Engineer: The target is a putative pre-16S rRNA nuclease, and the binder is a 73-residue minibinder.

Target sequence: MPEAGAILPDGTVLGFDVGSRRIGVAVGTALGAGARAVAVINVHASGPDWDALDRVHKEWRPDGLVVGDPLTLDDKHQPARKRAHAFARQLRERYALPVVLIDERSSSVEAAQRFARERADGRKRRRDAEALDAMAAAVIVERWLAAPDQATLLP

Starting binder: SREEERQRRSERIARRSTRISLRILRELDDPEDRREFFELVAEFVEEDARRGLLTRELAEEIIRILRAELESR

Folding the sequences together gives this model.
Amino acid sequence: MPEAGAILPDGTVLGFDVGSRRIGVAVGTALGAGARAVAVINVHASGPDWDALDRVHKEWRPDGLVVGDPLTLDDKHQPARKRAHAFARQLRERYALPVVLIDERSSSVEAAQRFARERADGRKRRRDAEALDAMAAAVIVERWLAAPDQATLLP
Amino acid sequence: SREEERQRRSERIARRSTRISLRILRELDDPEDRREFFELVAEFVEEDARRGLLTRELAEEIIRILRAELESR
Repeated sequence: MPEAGAILPDGTVLGFDVGSRRIGVAVGTALGAGARAVAVINVHASGPDWDALDRVHKEWRPDGLVVGDPLTLDDKHQPARKRAHAFARQLRERYALPVVLIDERSSSVEAAQRFARERADGRKRRRDAEALDAMAAAVIVERWLAAPDQATLLP
Repeated sequence: SREEERQRRSERIARRSTRISLRILRELDDPEDRREFFELVAEFVEEDARRGLLTRELAEEIIRILRAELESR
């Protein structure tokens, strides 16, 4: 059995781009065709839509969870990082799975770049902005797949 | 220091990402596609600065560079 704090290298992961109003969700496996955007979860005043997250978790049955870490330049006034870390702790508590944090700097811009190239090639329709949140999560998962040793296990 | 190292890495990531964005702008032919891409990237760069992931000075520089490329055609 793997250790409780480790994600299996050949398992399925869900990745998360944590925003204030929406959370992008992607799935990936080491053996598959990389990461794929699968959902955007609403965040209400009362918190994330856990019923929707439960459905995604049940559908994909992940072996581990990857959360984007918005690495702020300093340790002061860092609500985005606090939000992502709080969500990571909630995930660990709710699903009892290993959770890792991975650098998400420029992940949204990278998603926009991928979208623009796909649209220029005719593969994406114009103004698919909601998919961009999930594509940022796919960038996060791909970063973990490429370099899992750069992830930080949630303490 | 750890903060100085984080800032230098943040700058490297942002400048590399900007070079890719510049290439995409040069490759896009449709003026509407070029404008939409610029606006989306600028929005994300500004959000990264608001989130404290990027300095405001560098965000402004990136947007200025991208806008100049947009307007070159």

What is the site like?

Analyst: It spans a target loop from Pro70 to Asp75, a polar stretch from Asp103 to Ser106, and a helical face from Ser108 to Ala120. The binder meets it with two helices and a loop. All structures and effects here are model predictions, untested by experiment.

Engineer: Each candidate is compared with the reference, the best design so far. What does I20H do? Ile20, in binder helix 1, rests against the target's Gln113.

Analyst: Computed binding is about unchanged, so the reference stays. Histidine only grazes Gln113, suggesting that close packing here matters little.

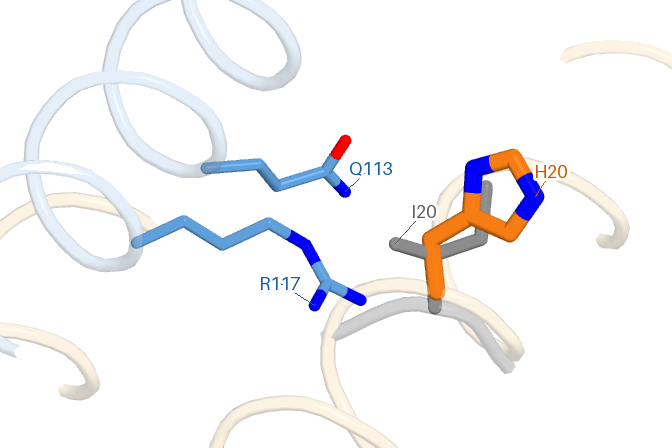
I20H near target Gln113 and Arg117, with the old side chain gray, the new one orange and target residues blue. These views use one predicted model apiece and draw its polar contacts as dashes; the text goes by what most predictions agree on, which may be fewer bonds.

Engineer: D33S replaces a helix 2 aspartate that forms a salt bridge with target Arg119.

Analyst: That is predicted to weaken binding greatly. No reliable pose emerges, possibly because neutral serine cannot keep the charge pair.

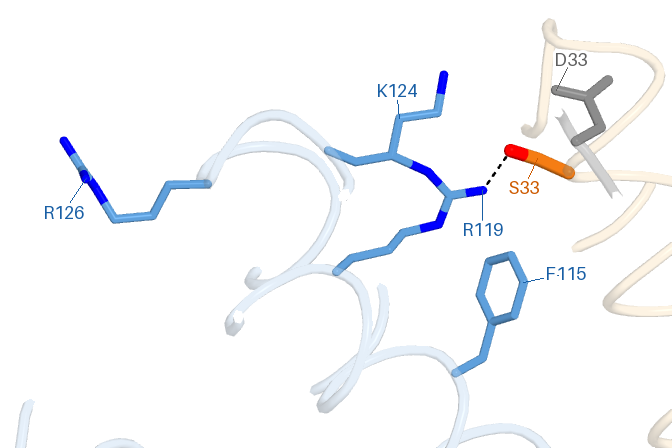
D33S with target Phe115 and Arg119.

Engineer: And S10R? Ser10, in helix 1, just brushes target Leu73 and Arg105.

Analyst: The predicted effect is strongly negative, with no dependable placement of the binder. A long, positive side chain may crowd this spot and repel Arg105.

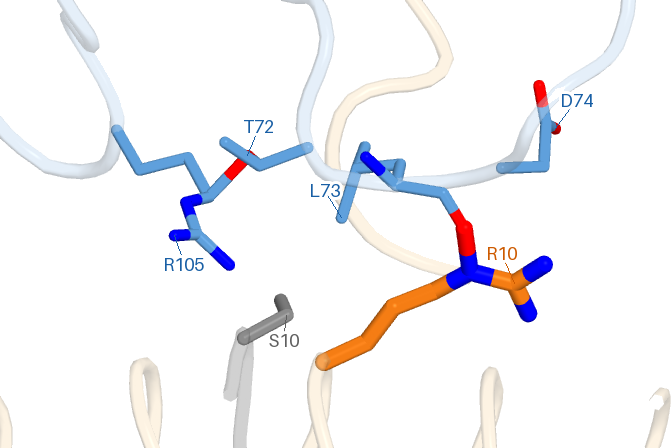
S10R with target Leu73 and Arg105.

Engineer: Binder Arg51, in helix 2, lies against target Ala80 and pairs with Glu104. What about R51E?

Analyst: Computed binding goes down sharply. The pose is uncertain, but reversing the charge probably turns attraction to Glu104 into repulsion.

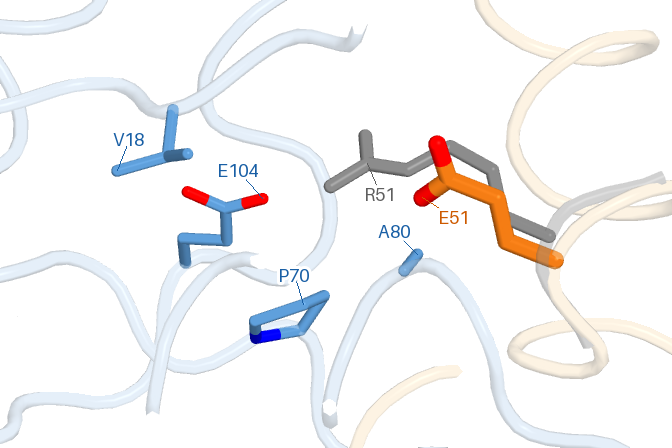
R51E laid onto the earlier design's pose, near target Ala80 and Glu104.

Engineer: I24R changes a helix 1 isoleucine that sits against target Gln113 and Arg117.

Analyst: It is expected to hurt badly, and no convincing complex results. Placing a positive charge beside Arg117, where a nonpolar group sat, is a plausible cause.

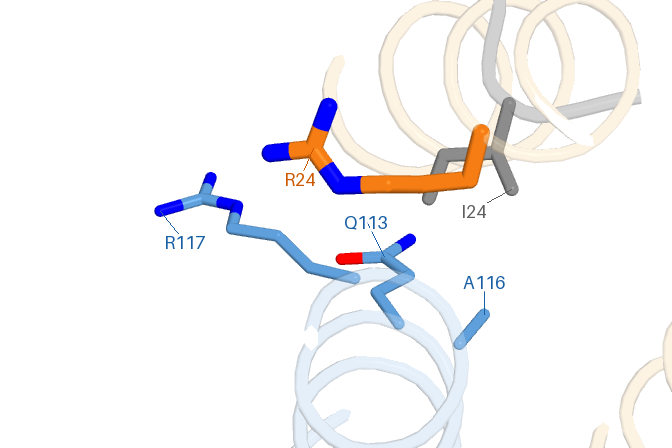
I24R with target Gln113, Ala116 and Arg117.

Engineer: How does F44Q fare? Phe44, in helix 2, covers target Ser108, Val109 and Ala112.

Analyst: This substitution is predicted to weaken binding severely, leaving the pose unresolved. That largely nonpolar patch likely suits an aromatic ring better than a polar amide.

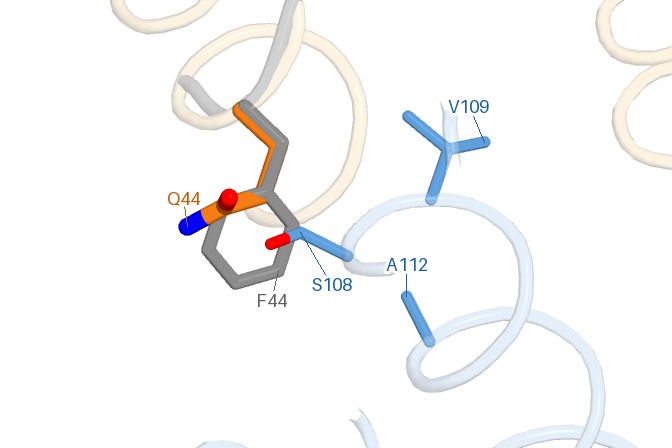
F44Q laid onto the earlier design's pose, near target Ser108, Val109 and Ala112.

Engineer: F37Y adds a hydroxyl to a helix 2 ring that contacts target Gln113 and Ala116.

Analyst: Computed binding drops steeply. There is no trustworthy pose to inspect, but the space against the target helix may be too tight for a longer, more polar side chain.

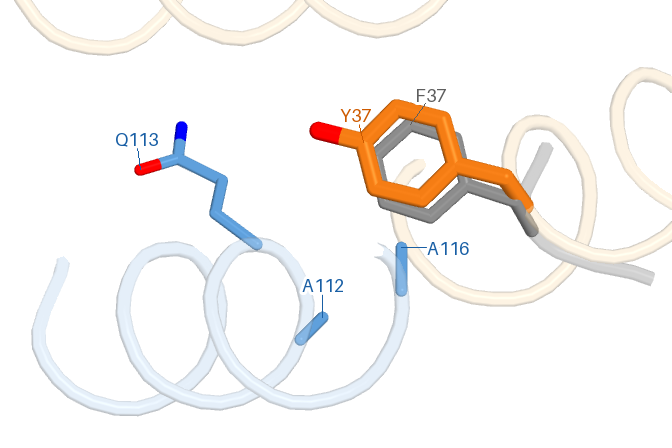
F37Y with target Ala112, Gln113 and Ala116.

Engineer: Binder Ser17, in helix 1, hydrogen-bonds to target Gln113. What happens with S17L?

Analyst: The predicted effect is large and negative, and the binder finds no clear position. Leucine's side chain cannot hydrogen-bond, and its bulk may also keep the helices apart.

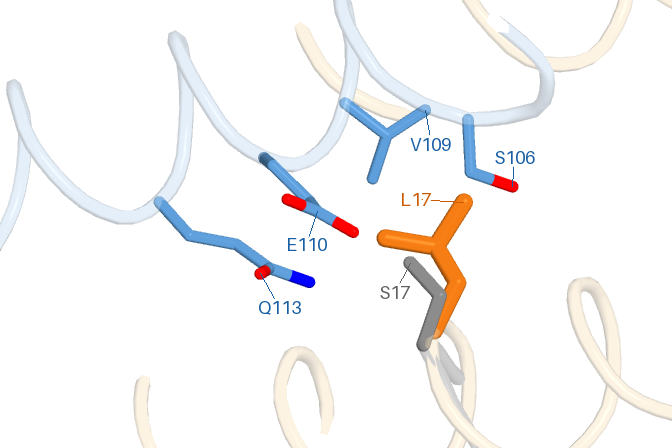
S17L laid onto the earlier design's pose, near target Val109 and Gln113.

Engineer: S10Y returns to the binder serine in light contact with target Leu73 and Arg105.

Analyst: It is expected to hurt greatly, again without a reliable pose. Since neutral tyrosine and charged arginine both fare poorly, size is the likelier shared problem.

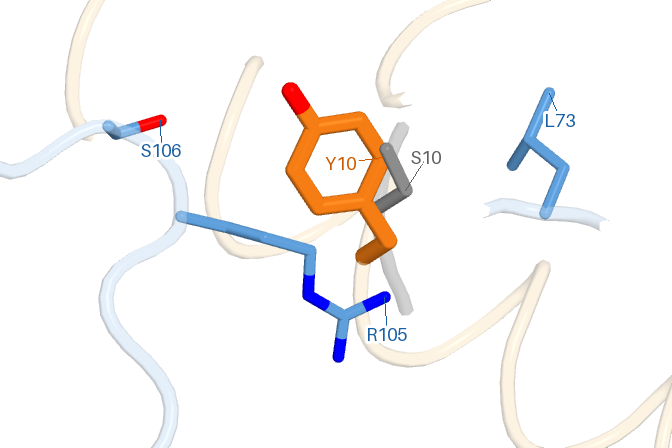
S10Y with target Leu73, Arg105 and Ser106.

Engineer: What of D48N? Asp48, in helix 2, scarcely reaches target Ser106.

Analyst: Computed binding falls a long way, and no pose is convincing. That faint contact doesn't explain the loss, though the similar shapes of the two residues suggest the charge matters.

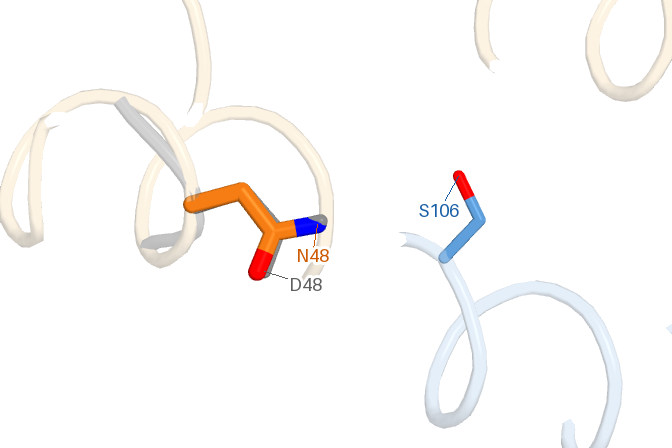
D48N laid onto the earlier design's pose, near target Ser106.

Engineer: I24L puts leucine where the binder's isoleucine meets target Gln113 and Arg117.

Analyst: The predicted effect is roughly neutral, so the starting design remains the reference. Leucine keeps both contacts. Taken with I24R, this suggests that nonpolar character matters more here than exact branching.

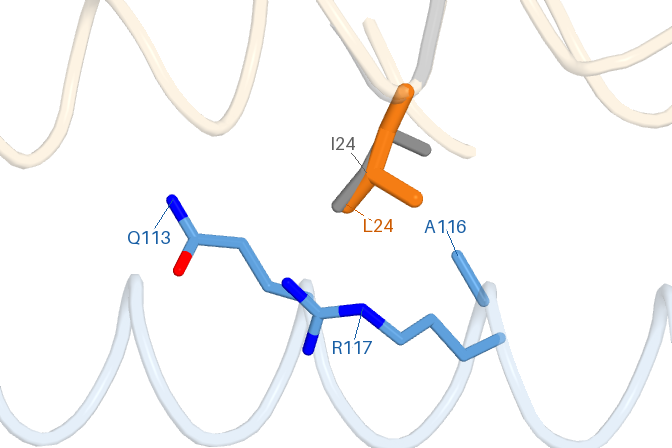
I24L with target Gln113, Ala116 and Arg117.

Engineer: F37L replaces the binder ring lying against target Gln113 and Ala116.

Analyst: This is predicted to strengthen binding, and the candidate becomes the reference. Leu37 nestles against target Ala112 and Ala116. A compact nonpolar side chain may fit these alanines better than phenylalanine or tyrosine. Elsewhere, binder Arg6 loses a backbone hydrogen bond to target Arg105 and is no longer near the like-charged target Arg81.

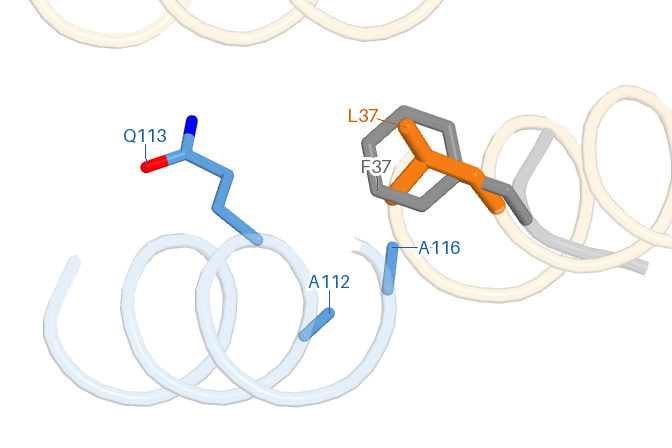
F37L with target Ala112, Gln113 and Ala116.

Engineer: With Leu37 carried forward, what does V41I do? Val41, in helix 2, touches target Val109.

Analyst: Computed binding goes down markedly. The pose shifts, and Ile41 merely skims target Ser108. Even one extra carbon may be more than this spot accommodates.

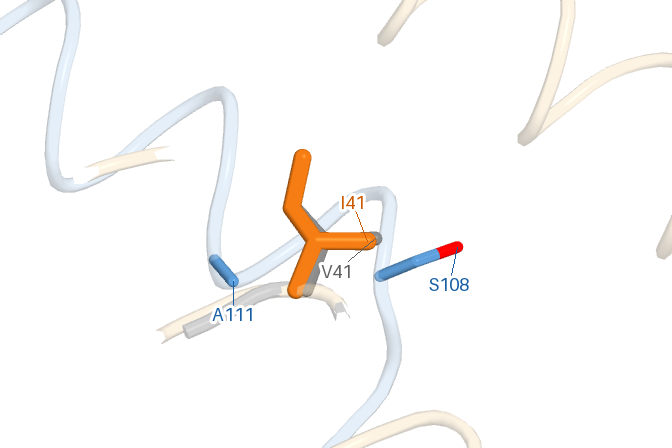
V41I near target Ser108 and Ala111, with the old binder laid onto the new pose.

Engineer: And L54M? Leu54, in the binder's loop, makes only slight contact with target Leu73.

Analyst: It is expected to hurt substantially. The binder adopts a different pose, in which Met54 has no consistent target contact. The contacts offer little explanation; perhaps leucine helps hold the loop's shape.

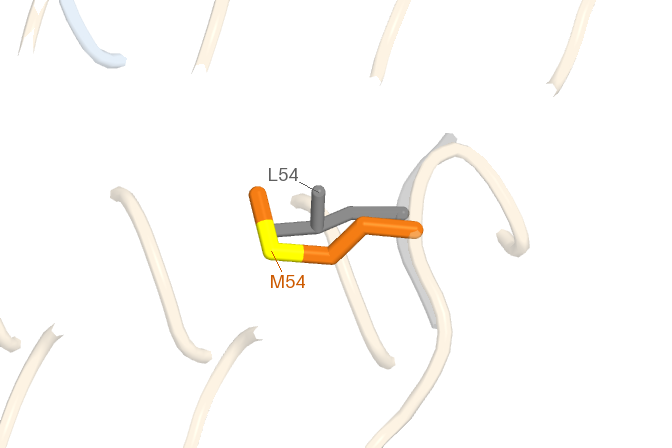
L54M with the old binder laid onto the new pose and no target residue close enough to draw.

Engineer: R51K keeps the charge of the binder arginine that meets target Ala80 and Glu104.

Analyst: The predicted effect is strongly negative. In a shifted pose, lysine hydrogen-bonds to target Ser106 instead, and binder Phe44 loses contact with target Val109. With glutamate also disfavored, the position seems to need arginine's reach and broad guanidinium group as well as its charge.

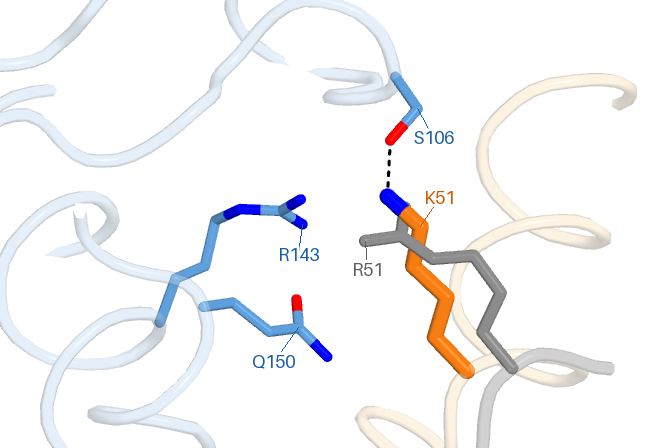
R51K near target Ser106, Arg143 and Gln150, with the old binder laid onto the new pose.

Engineer: S21Q lengthens a helix 1 side chain that hydrogen-bonds to target Gln113.

Analyst: That is predicted to weaken binding greatly. The binder sits differently, with Gln21 hydrogen-bonding to target Ser108. Glutamine is probably too long to preserve the original geometry.

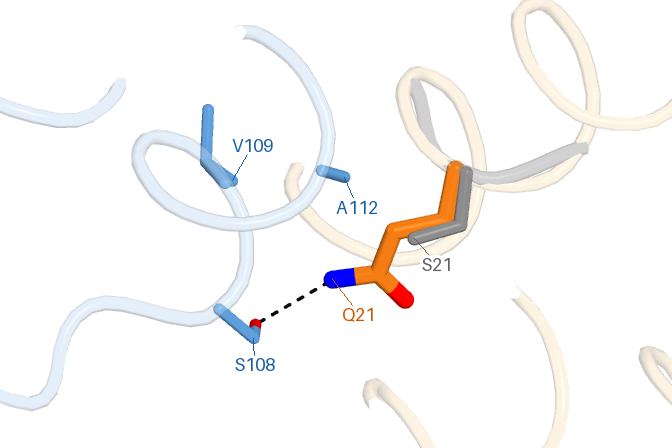
S21Q near target Ser108, Val109 and Ala112, with the old binder laid onto the new pose.

Engineer: What about R9D? In the reference, Arg9 of helix 1 lies against target Arg105, which is also positive.

Analyst: Computed binding goes up, and this candidate becomes the reference. Asp9 hardly touches Arg105, so relief of repulsion is a likelier cause than a new salt bridge. Binder Arg6 also regains a hydrogen bond to the backbone of target Thr72, though it nears target Arg81 again, and binder Gln7 settles against target Leu73.

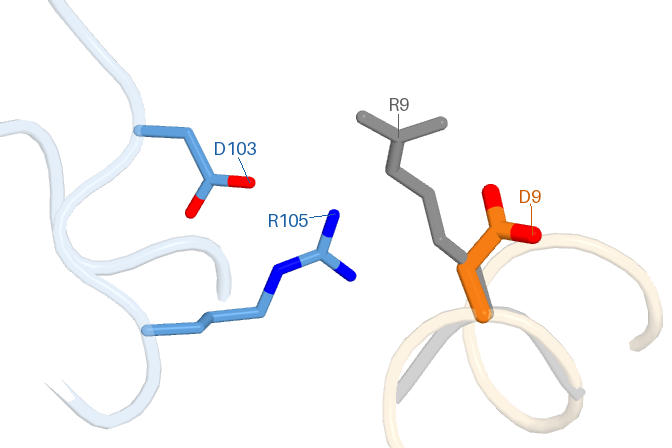
R9D with target Asp103 and Arg105.

Engineer: Which design is best overall?

Analyst: The one carrying F37L and R9D. Its predicted binding is far better than the starting design's, and its interface is modelled with confidence.

Final binder: SREEERQRDSERIARRSTRISLRILRELDDPEDRRELFELVAEFVEEDARRGLLTRELAEEIIRILRAELESR

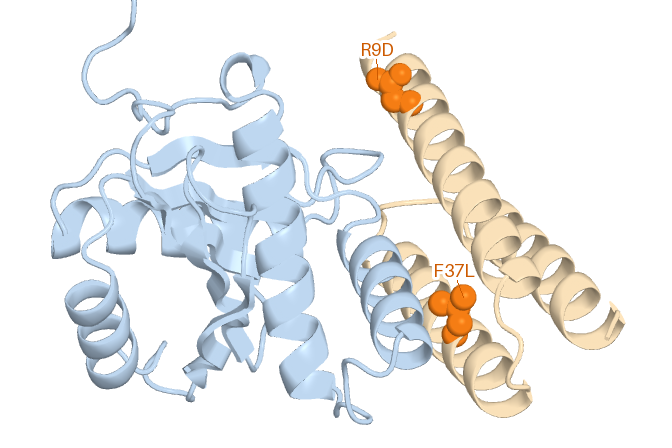
The final complex, with the target pale blue, the binder pale orange and the R9D and F37L side chains as orange spheres.

Engineer: So what does this target want from a binder?

Analyst: The predictions favor a closely fitted nonpolar face on binder helix 2. Leu37, Leu40, Val41 and Phe44 together cover target Val109, Ala112, Phe115, Ala116 and Leu132. On helix 1, they favor serines at 17 and 21 to hydrogen-bond with target Gln113, a small residue at 10, and isoleucine or leucine at 24. Position 20 tolerates histidine.

Around that core, they favor salt bridges from binder Asp33 to target Arg119 and from binder Arg51 to target Glu104. Binder Glu36 also pairs with Arg119, while binder Arg6, Gln7, Gly52 and Leu53 hold the target's loop, though no substitution probes these or Leu40.

The predictions argue against arginine beside target Arg105 or Arg117, added bulk at binder positions 10, 17, 21, 37 and 41, and a polar amide at 44. They also favor keeping binder Asp48 and Leu54: even a conservative substitution at a residue with little target contact can be costly.